Substitutions in a nanobody designed against a YCII-related domain-containing protein

Sequence of the target, a YCII-related domain-containing protein: MQYMLIFRETDTEFGLRDDPAKAPAYWASWMAYVGALNQAGIVVSGAGLQPPHTATMVRMRDGRRQVQDGPHPDTKEQLGGYFVIDVPDLDAALDWAARSPASAYGSTEVRPVLPPPTQPAG

Starting nanobody (VHH), numbered sequentially along the chain: QWQLVESGGGLVQAGGSLRLSCTASGFTVSDFWMGWYRQTAGNEREWVAFIDLNGGTEYADSVKGRFTISRDNAKNTVYLQMNSLKPEDTAVYYCAALDIERFAIMHWGQGTPVTVSS

Computed backbone of the complex, before any changes:
């Protein structure tokens, strides 16, 4: 079954990415996790995302495009990256989510991926 | 096209030293974060060390102070100097090229076995 792991981090963790003294340790924790996922052979897709200040939000209201720069204003935890993994069940997905660096200081949301369209039997 | 070839593994007594080499072809090691991982039978690959684009390094707690990662750009080679070796360091050691932005291992080496006897 496929699950999306959605990694959310705080401004503190996003700040570590660019701190020359702390960035090596930050990325090392993530690459240790990525190494384990890769070795298990369960990764369907994934990416790290640039910090929230690089985000742009677009809405359509009354036929007009509304554009807003910057992070989502109402949350301390902002999207930092994701994986889609293929594992036997939710318990396995939760075990992997718990191991992520994001779970230590932010959160990892686990969301089942929509199943493919229903196929006729046989 | 891309290759990583590890060498320098072998049998060594506890307290001894060994230097692993990882030579790349098809790409330039200084364009990537380079890392070492190790694996014992029946277990996951464990991260050991990284070297970033600027030469910054980081180590797993179990090897800090004993292992040193370095890079020789002229030889397109990354090294792992392993000092004060312990039996628990026995593993197959793998070199890896990393793409931080894609959260990806771009390539693994074939591995070089290290055995530390008590």
């Amino acid at each position: 079954m496929q699950y999306m792991l959605i990694f959310r981090e705080t401004d503190t963790e996003f700040g570590l990415r660019d701190d020359p003294a702390k960035a090596p340790a930050y990325w090392a924790s993530w690459m240790a996790y990525v190494g384990a996922l890769n070795q298990a052979g369960i990764v369907v897709s994934g990416a790290g995302l640039q910090p929230p200040h690089t985000a742009t939000m677009v809405r359509m209201r009354d036929g007009r495009r509304q554009v807003q720069d910057g992070p989502h204003p109402d949350t301390k935890e902002q999207l930092g990256g994701y994986f889609v993994i293929d594992v036997p069940d939710l318990d396995a997905a939760l075990d992997w989510a718990a191991r992520s660096p994001a779970s230590a200081y932010g959160s990892t949301e686990v969301r089942p991926v929509l199943p493919p369209p229903t196929q006729p039997a046989g | 096209q891309w290759q990583l070839v590890e060498s320098g593994g072998g049998l060594v007594q506890a307290g001894g030293s060994l230097r692993l080499s990882c030579t790349a072809s098809g790409f330039t090691v200084s364009d990537f974060w380079m890392g070492w991982y190790r694996q014992t039978a029946g277990n996951e690959r464990e991260w050991v060390a990284f070297i970033d684009l600027n030469g910054g390094t980081e180590y797993a707690d179990s090897v800090k102070g004993r292992f040193t990662i370095s890079r020789d750009n002229a030889k397109n080679t990354v090294y792992l100097q392993m000092n004060s070796l312990k039996p628990e360091d026995t593993a197959v050691y793998y070199c890896a090229a990393l793409d931080i932005e894609r959260f990806a291992i771009m390539h693994w080496g074939q591995g070089t076995p290290v055995t530390v006897s008590s």

All structures and binding effects described here were computed and would need to be confirmed by experiment.

Trial 1 combined F50W in the binder's CDR2 with L98Y in CDR3 and was strongly disfavored by the calculation. Both original side chains lay against M31 on a target helix, and F50 also met target A28. The variant could not be placed reliably. Two larger rings may have crowded the helix, although their effects were not separated.

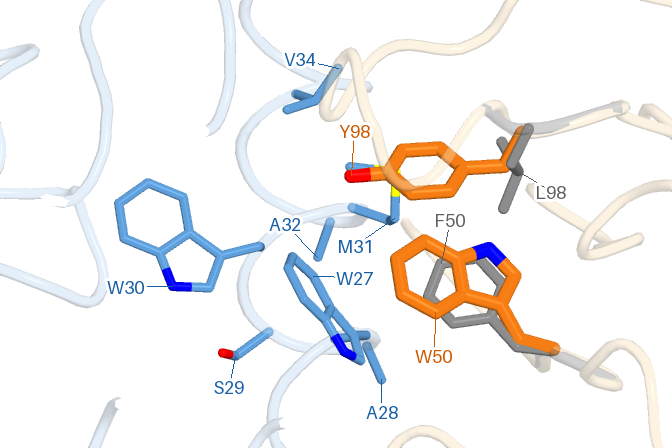
F50W and L98Y overlaid on the earlier design's pose near target A28 and M31, with old side chains in gray, new ones in orange and target residues in blue. Only one of the repeated predictions is pictured each time, with dashes for its possible hydrogen bonds; only those that persist from model to model count as bonds in the text.

In trial 2, the CDR3 substitutions A104S and I105R were predicted to be neutral. Serine reached target G46, whereas arginine gave up the isoleucine's packing against target G35 and N38. Binder M106 gained contact with target V34 and N38, but binder F103 left target W30 and binder W108 lost its hydrogen bond to N38. Gains and losses appeared to cancel, and the starting design was kept.

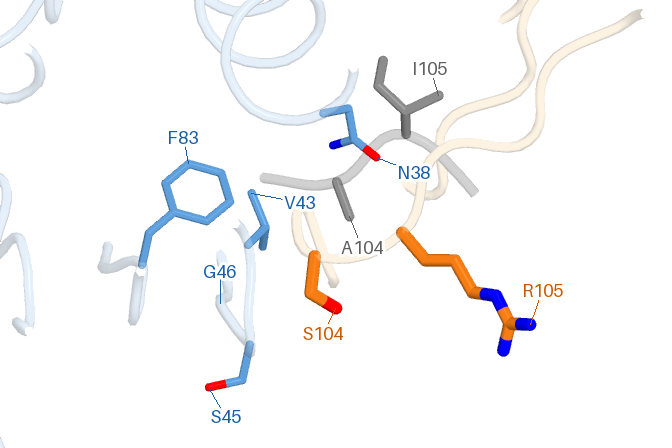
A104S and I105R near target N38 and G46, with the old binder overlaid on the new pose.

Trial 3 paired W33Y in CDR1 with L98I in CDR3, and the calculation showed no clear preference. Tyrosine kept the tryptophan's contact with target W27 while exchanging target P24 for M31, and isoleucine, like leucine, rested on M31. Preserving aromatic and aliphatic character probably explained the tolerance. Neither substitution was retained.

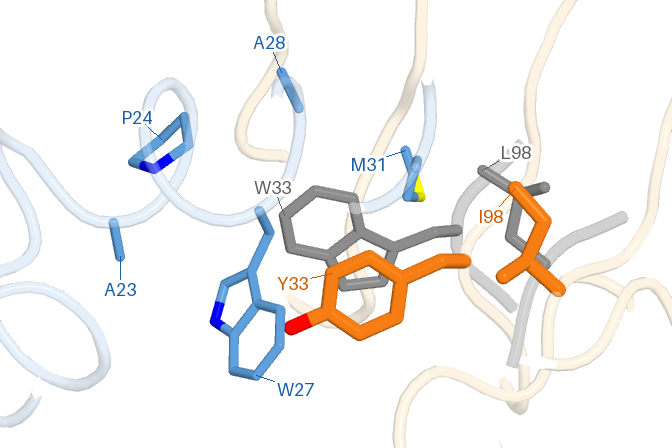
W33Y and L98I beside target P24, W27 and M31.

F50Y and F103W, tested in trial 4, were predicted to be deleterious. Tyrosine formed a hydrogen bond to the backbone of target P24 but lost target M31. Binder F103, in CDR3, occupied a hydrophobic pocket formed by target F7, W30, V34, A47, G48 and F83. Tryptophan kept these neighbors and added target W27 and G81, so broader contact did not ensure a better design.

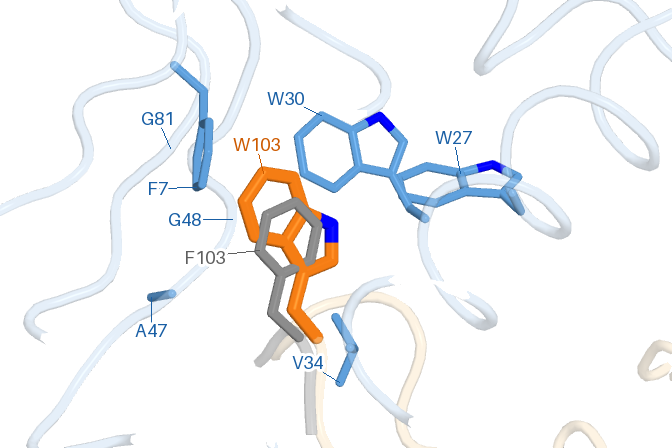
F103W among target F7, W27, W30 and V34.

In trial 5, the calculation disfavored F103V with A104L. Valine reached only V34 and F83 in the target pocket, and leucine merely grazed the surface. The smaller side chain at binder position 103 plausibly left space that its enlarged neighbor did not fill.

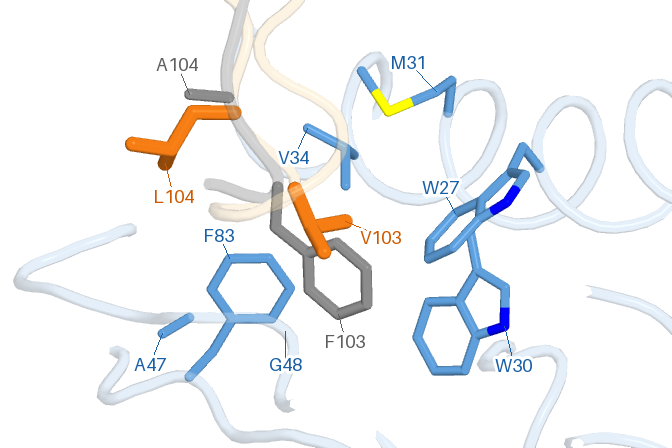
F103V and A104L near target W30, V34 and F83.

Trial 6 introduced E58L in CDR2 and I100H in CDR3, a pair predicted to be deleterious. The glutamate had lain along target P24, A25 and A28, and the isoleucine against target W27 and M31. A more polar histidine may have suited that hydrophobic patch poorly, but there was no dependable model of the complex to check this.

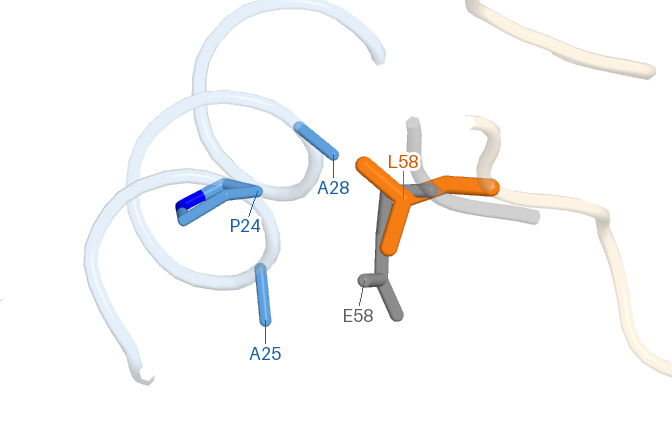
E58L beside target P24, A25 and A28.

E58D and F103L were disfavored in trial 7. The shorter aspartate retained only target P24, while leucine gained target W27 but lost F7, V34 and A47 in the pocket. Reduced reach at either position could have been responsible. The starting sequence remained the best design so far.

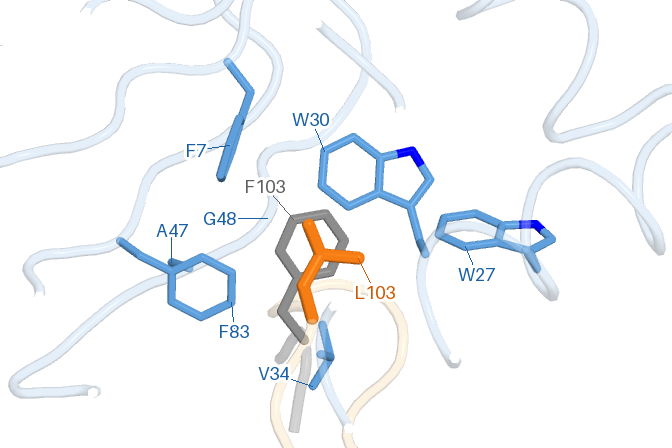
F103L among target F7, W27, W30 and F83.

Trial 8 combined D52M in CDR2 with I105R and was favored by the calculation. Aspartate had only brushed target P24, and methionine only brushed target W27, although removing a charge beside these nonpolar residues may have helped. Arginine traded packing on target G35 and N38 for a hydrogen bond to the backbone of target V44. Binder M106 settled against target V34 and N38, with its backbone hydrogen-bonded to N38. Meanwhile, binder W108 lost its bond to N38 and binder F103 left V34. Because I105R had also been part of a neutral pair, it could not be credited alone. Both substitutions were carried forward.

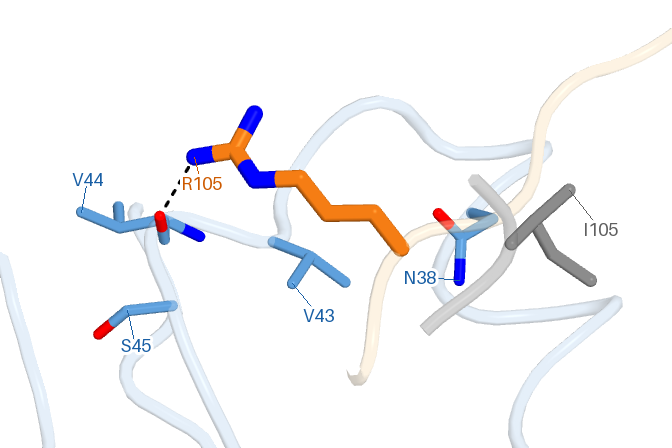
I105R near target N38 and V44, with the old binder overlaid on the new pose.

Against this new background, F50N and the CDR3 substitution E101D in trial 9 were predicted to be strongly deleterious. Binder F50 had covered target P24, W27, A28 and M31, whereas binder E101 scarcely met target G48. Replacing the ring with a small polar amide seemed the likelier cause, but the variant's placement was uncertain.

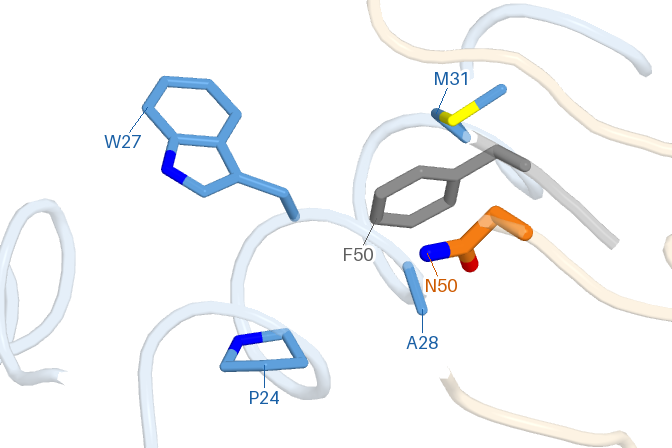
F50N beside target P24, W27, A28 and M31.

Trial 10, with A104S and M106F in CDR3, was predicted to make little difference and was not retained. Alanine had contacted target F83, while serine only skimmed target G46. Phenylalanine preserved the methionine's packing on target V34, G35 and N38. Both positions lost backbone hydrogen bonds to N38, so the contacts did not readily explain the tolerance.

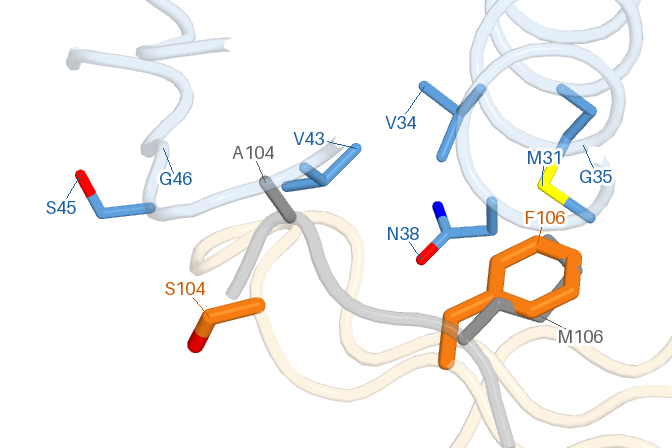
M106F and A104S near target V34, N38 and G46.

In trial 11, E58R with I100E was strongly disfavored. The substitutions reversed a charge beside target P24 and A28 and introduced one where isoleucine had touched target W27. Either could have suited this nonpolar stretch poorly, though no reliable binding geometry emerged.

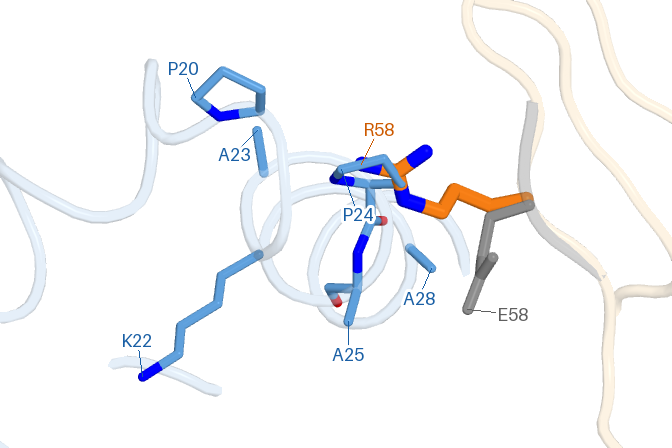
E58R overlaid on the earlier design's pose near target P24, A25 and A28.

R105V and M106W, in trial 12, were predicted to be highly deleterious. Valine could not supply the arginine's hydrogen bond to target V44, and tryptophan made no consistent contact where methionine had engaged target V34, G35 and N38. Binder F50 and W108 also lost target M31 and G35, respectively, suggesting a disturbance beyond CDR3.

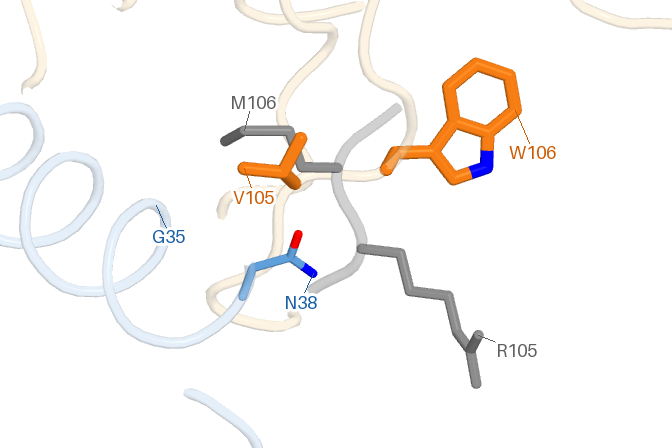
R105V and M106W near target G35 and N38, with the old binder overlaid on the new pose.

Trial 13 paired F103L with M106Y, which the calculation strongly disfavored. In the best design so far, F103 only grazed target G46, while M106 lay against the target helix at V34, G35 and N38. Since phenylalanine had been tolerated at binder position 106, the tyrosine hydroxyl was a possible cause. However, F103L had appeared in another disfavored pair, and this complex could not be modelled with confidence.

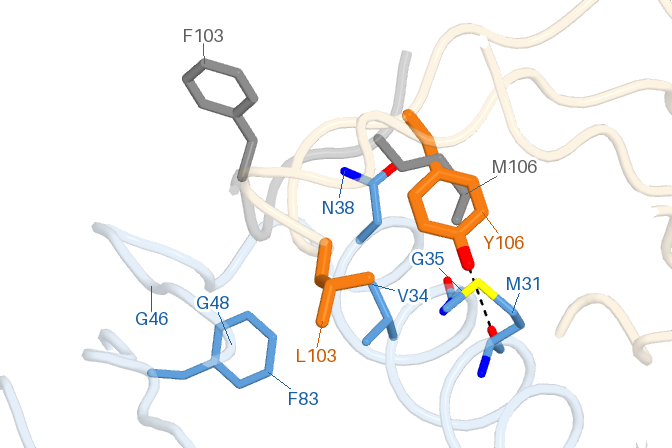
M106Y and F103L near target V34, N38 and G46.

For I100L and A104L in trial 14, the predicted effect was neutral. Binder position 100 lost target W27. Position 104 lost its backbone hydrogen bond to target N38 but extended its packing from target F83 to V43, S45 and G46, perhaps in compensation. The pair was not kept.

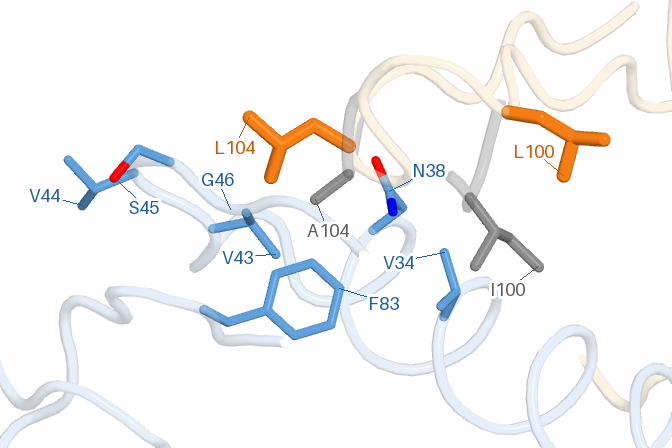
A104L and I100L with target V43, S45, G46 and F83.

The adjacent CDR2 substitutions T57L and E58L were disfavored in trial 15. Binder position 57 lost its marginal contact with target P24, and position 58 kept P24 while exchanging target A28 for W27. In the binder framework, W47 gained target M31 and W108 lost target G35. These mixed changes offered no clear explanation.

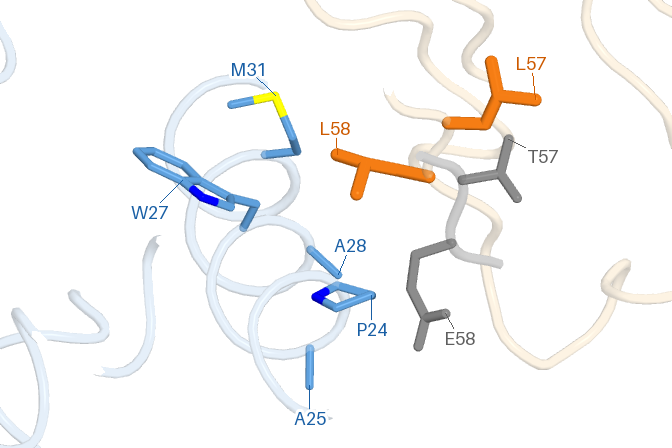
E58L and T57L beside target P24, W27 and A28.

Trial 16 introduced I100P and A104V, which were predicted to be beneficial. Proline gave up the isoleucine's contact with target W27. Valine kept the packing on target F83 and added target G46 while preserving the backbone hydrogen bond to target N38, which leucine had lost. Binder R102 also gained a backbone-to-backbone hydrogen bond with target G48. Proline may have constrained the loop while valine improved its fit, but neither was tested alone. This became the best design so far.

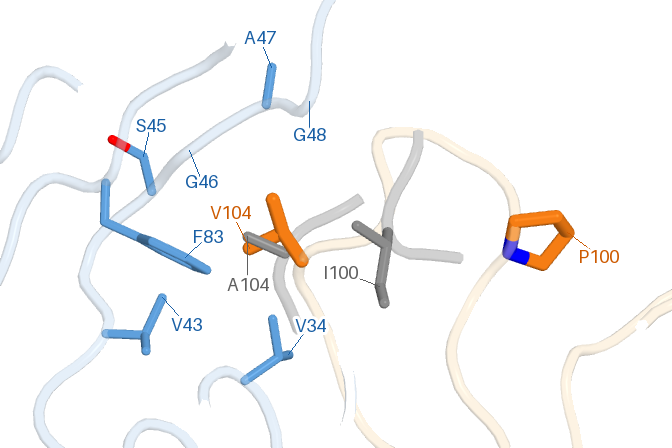
A104V and I100P with target G46, G48 and F83.

In trial 17, G35R in the binder's CDR1 together with E58R was strongly disfavored. The glycine had made slight contact with target M31, and the glutamate had rested on target P24, A25 and A28. No trustworthy arrangement of the complex was obtained, possibly because long, charged side chains were hard to accommodate against the helix.

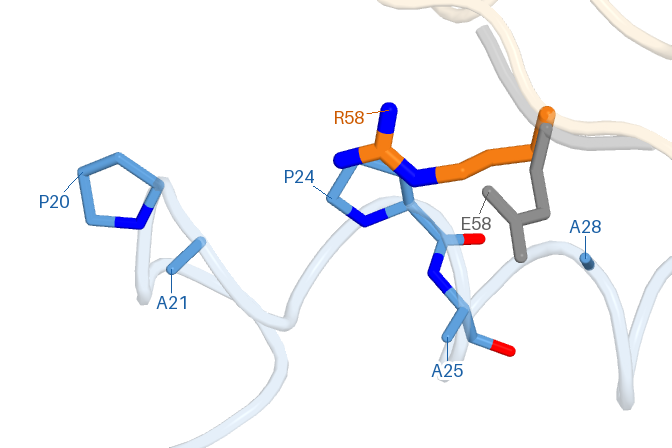
E58R overlaid on the earlier design's pose beside target P24, A25 and A28.

W33F and E101R, in trial 18, were favored by the calculation and retained. Phenylalanine contacted target W27 as tryptophan had, and neither residue at binder position 101 engaged the target consistently, so any benefit appeared indirect. Binder M52 gained target A23, and binder F103 gained target W30 and V34. Binder R102 lost its bond to target G48, and binder V104 lost target F83.

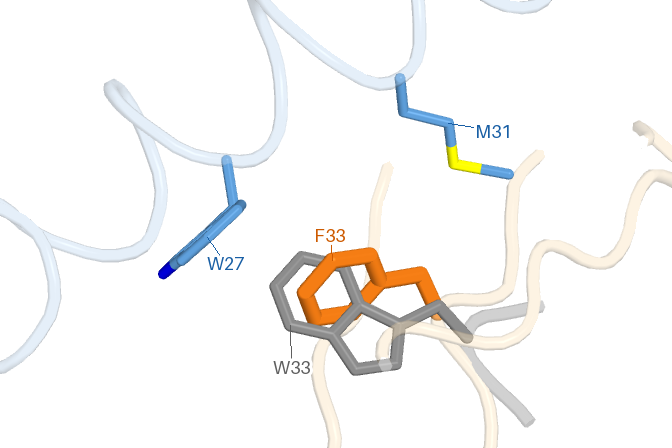
W33F beside target W27 and M31.

The best design overall carried W33F, D52M, I100P, E101R, A104V and I105R, had a confidently modelled interface, and was strongly favored over the start. Its sequence was: QWQLVESGGGLVQAGGSLRLSCTASGFTVSDFFMGWYRQTAGNEREWVAFIMLNGGTEYADSVKGRFTISRDNAKNTVYLQMNSLKPEDTAVYYCAALDPRRFVRMHWGQGTPVTVSS

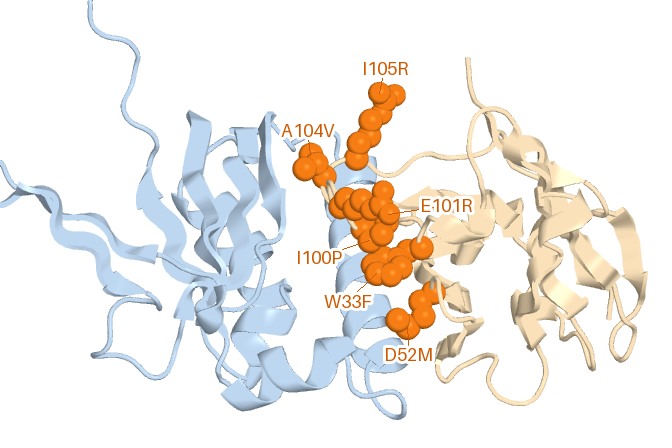
The final complex, with the target in pale blue, the binder in pale orange and side chains that differ from the start as orange spheres.

Taken together, the predictions favored hydrophobic coverage of the target helix around W27, M31 and V34. The binder supplied this through aromatic residues at 33 and 47, phenylalanine at 50 and 103, methionine at 52 and 106, and an aliphatic residue at 98. Polar contacts completed the interface: binder Y37 bonded to the backbone of target M31, binder E44 formed a salt bridge with target R99, the backbone of binder R45 bonded to target Q39, and those of binder V104 and M106 bonded to target N38. The calculation also favored keeping binder E58, and a CDR3 with proline at 100, a compact valine at 104 and arginine at 105. Although substitutions were tested only in pairs, the predictions argued against replacing binder F50 or F103, placing tyrosine or tryptophan at 106, or introducing arginine at 35 or 58 or glutamate at 100.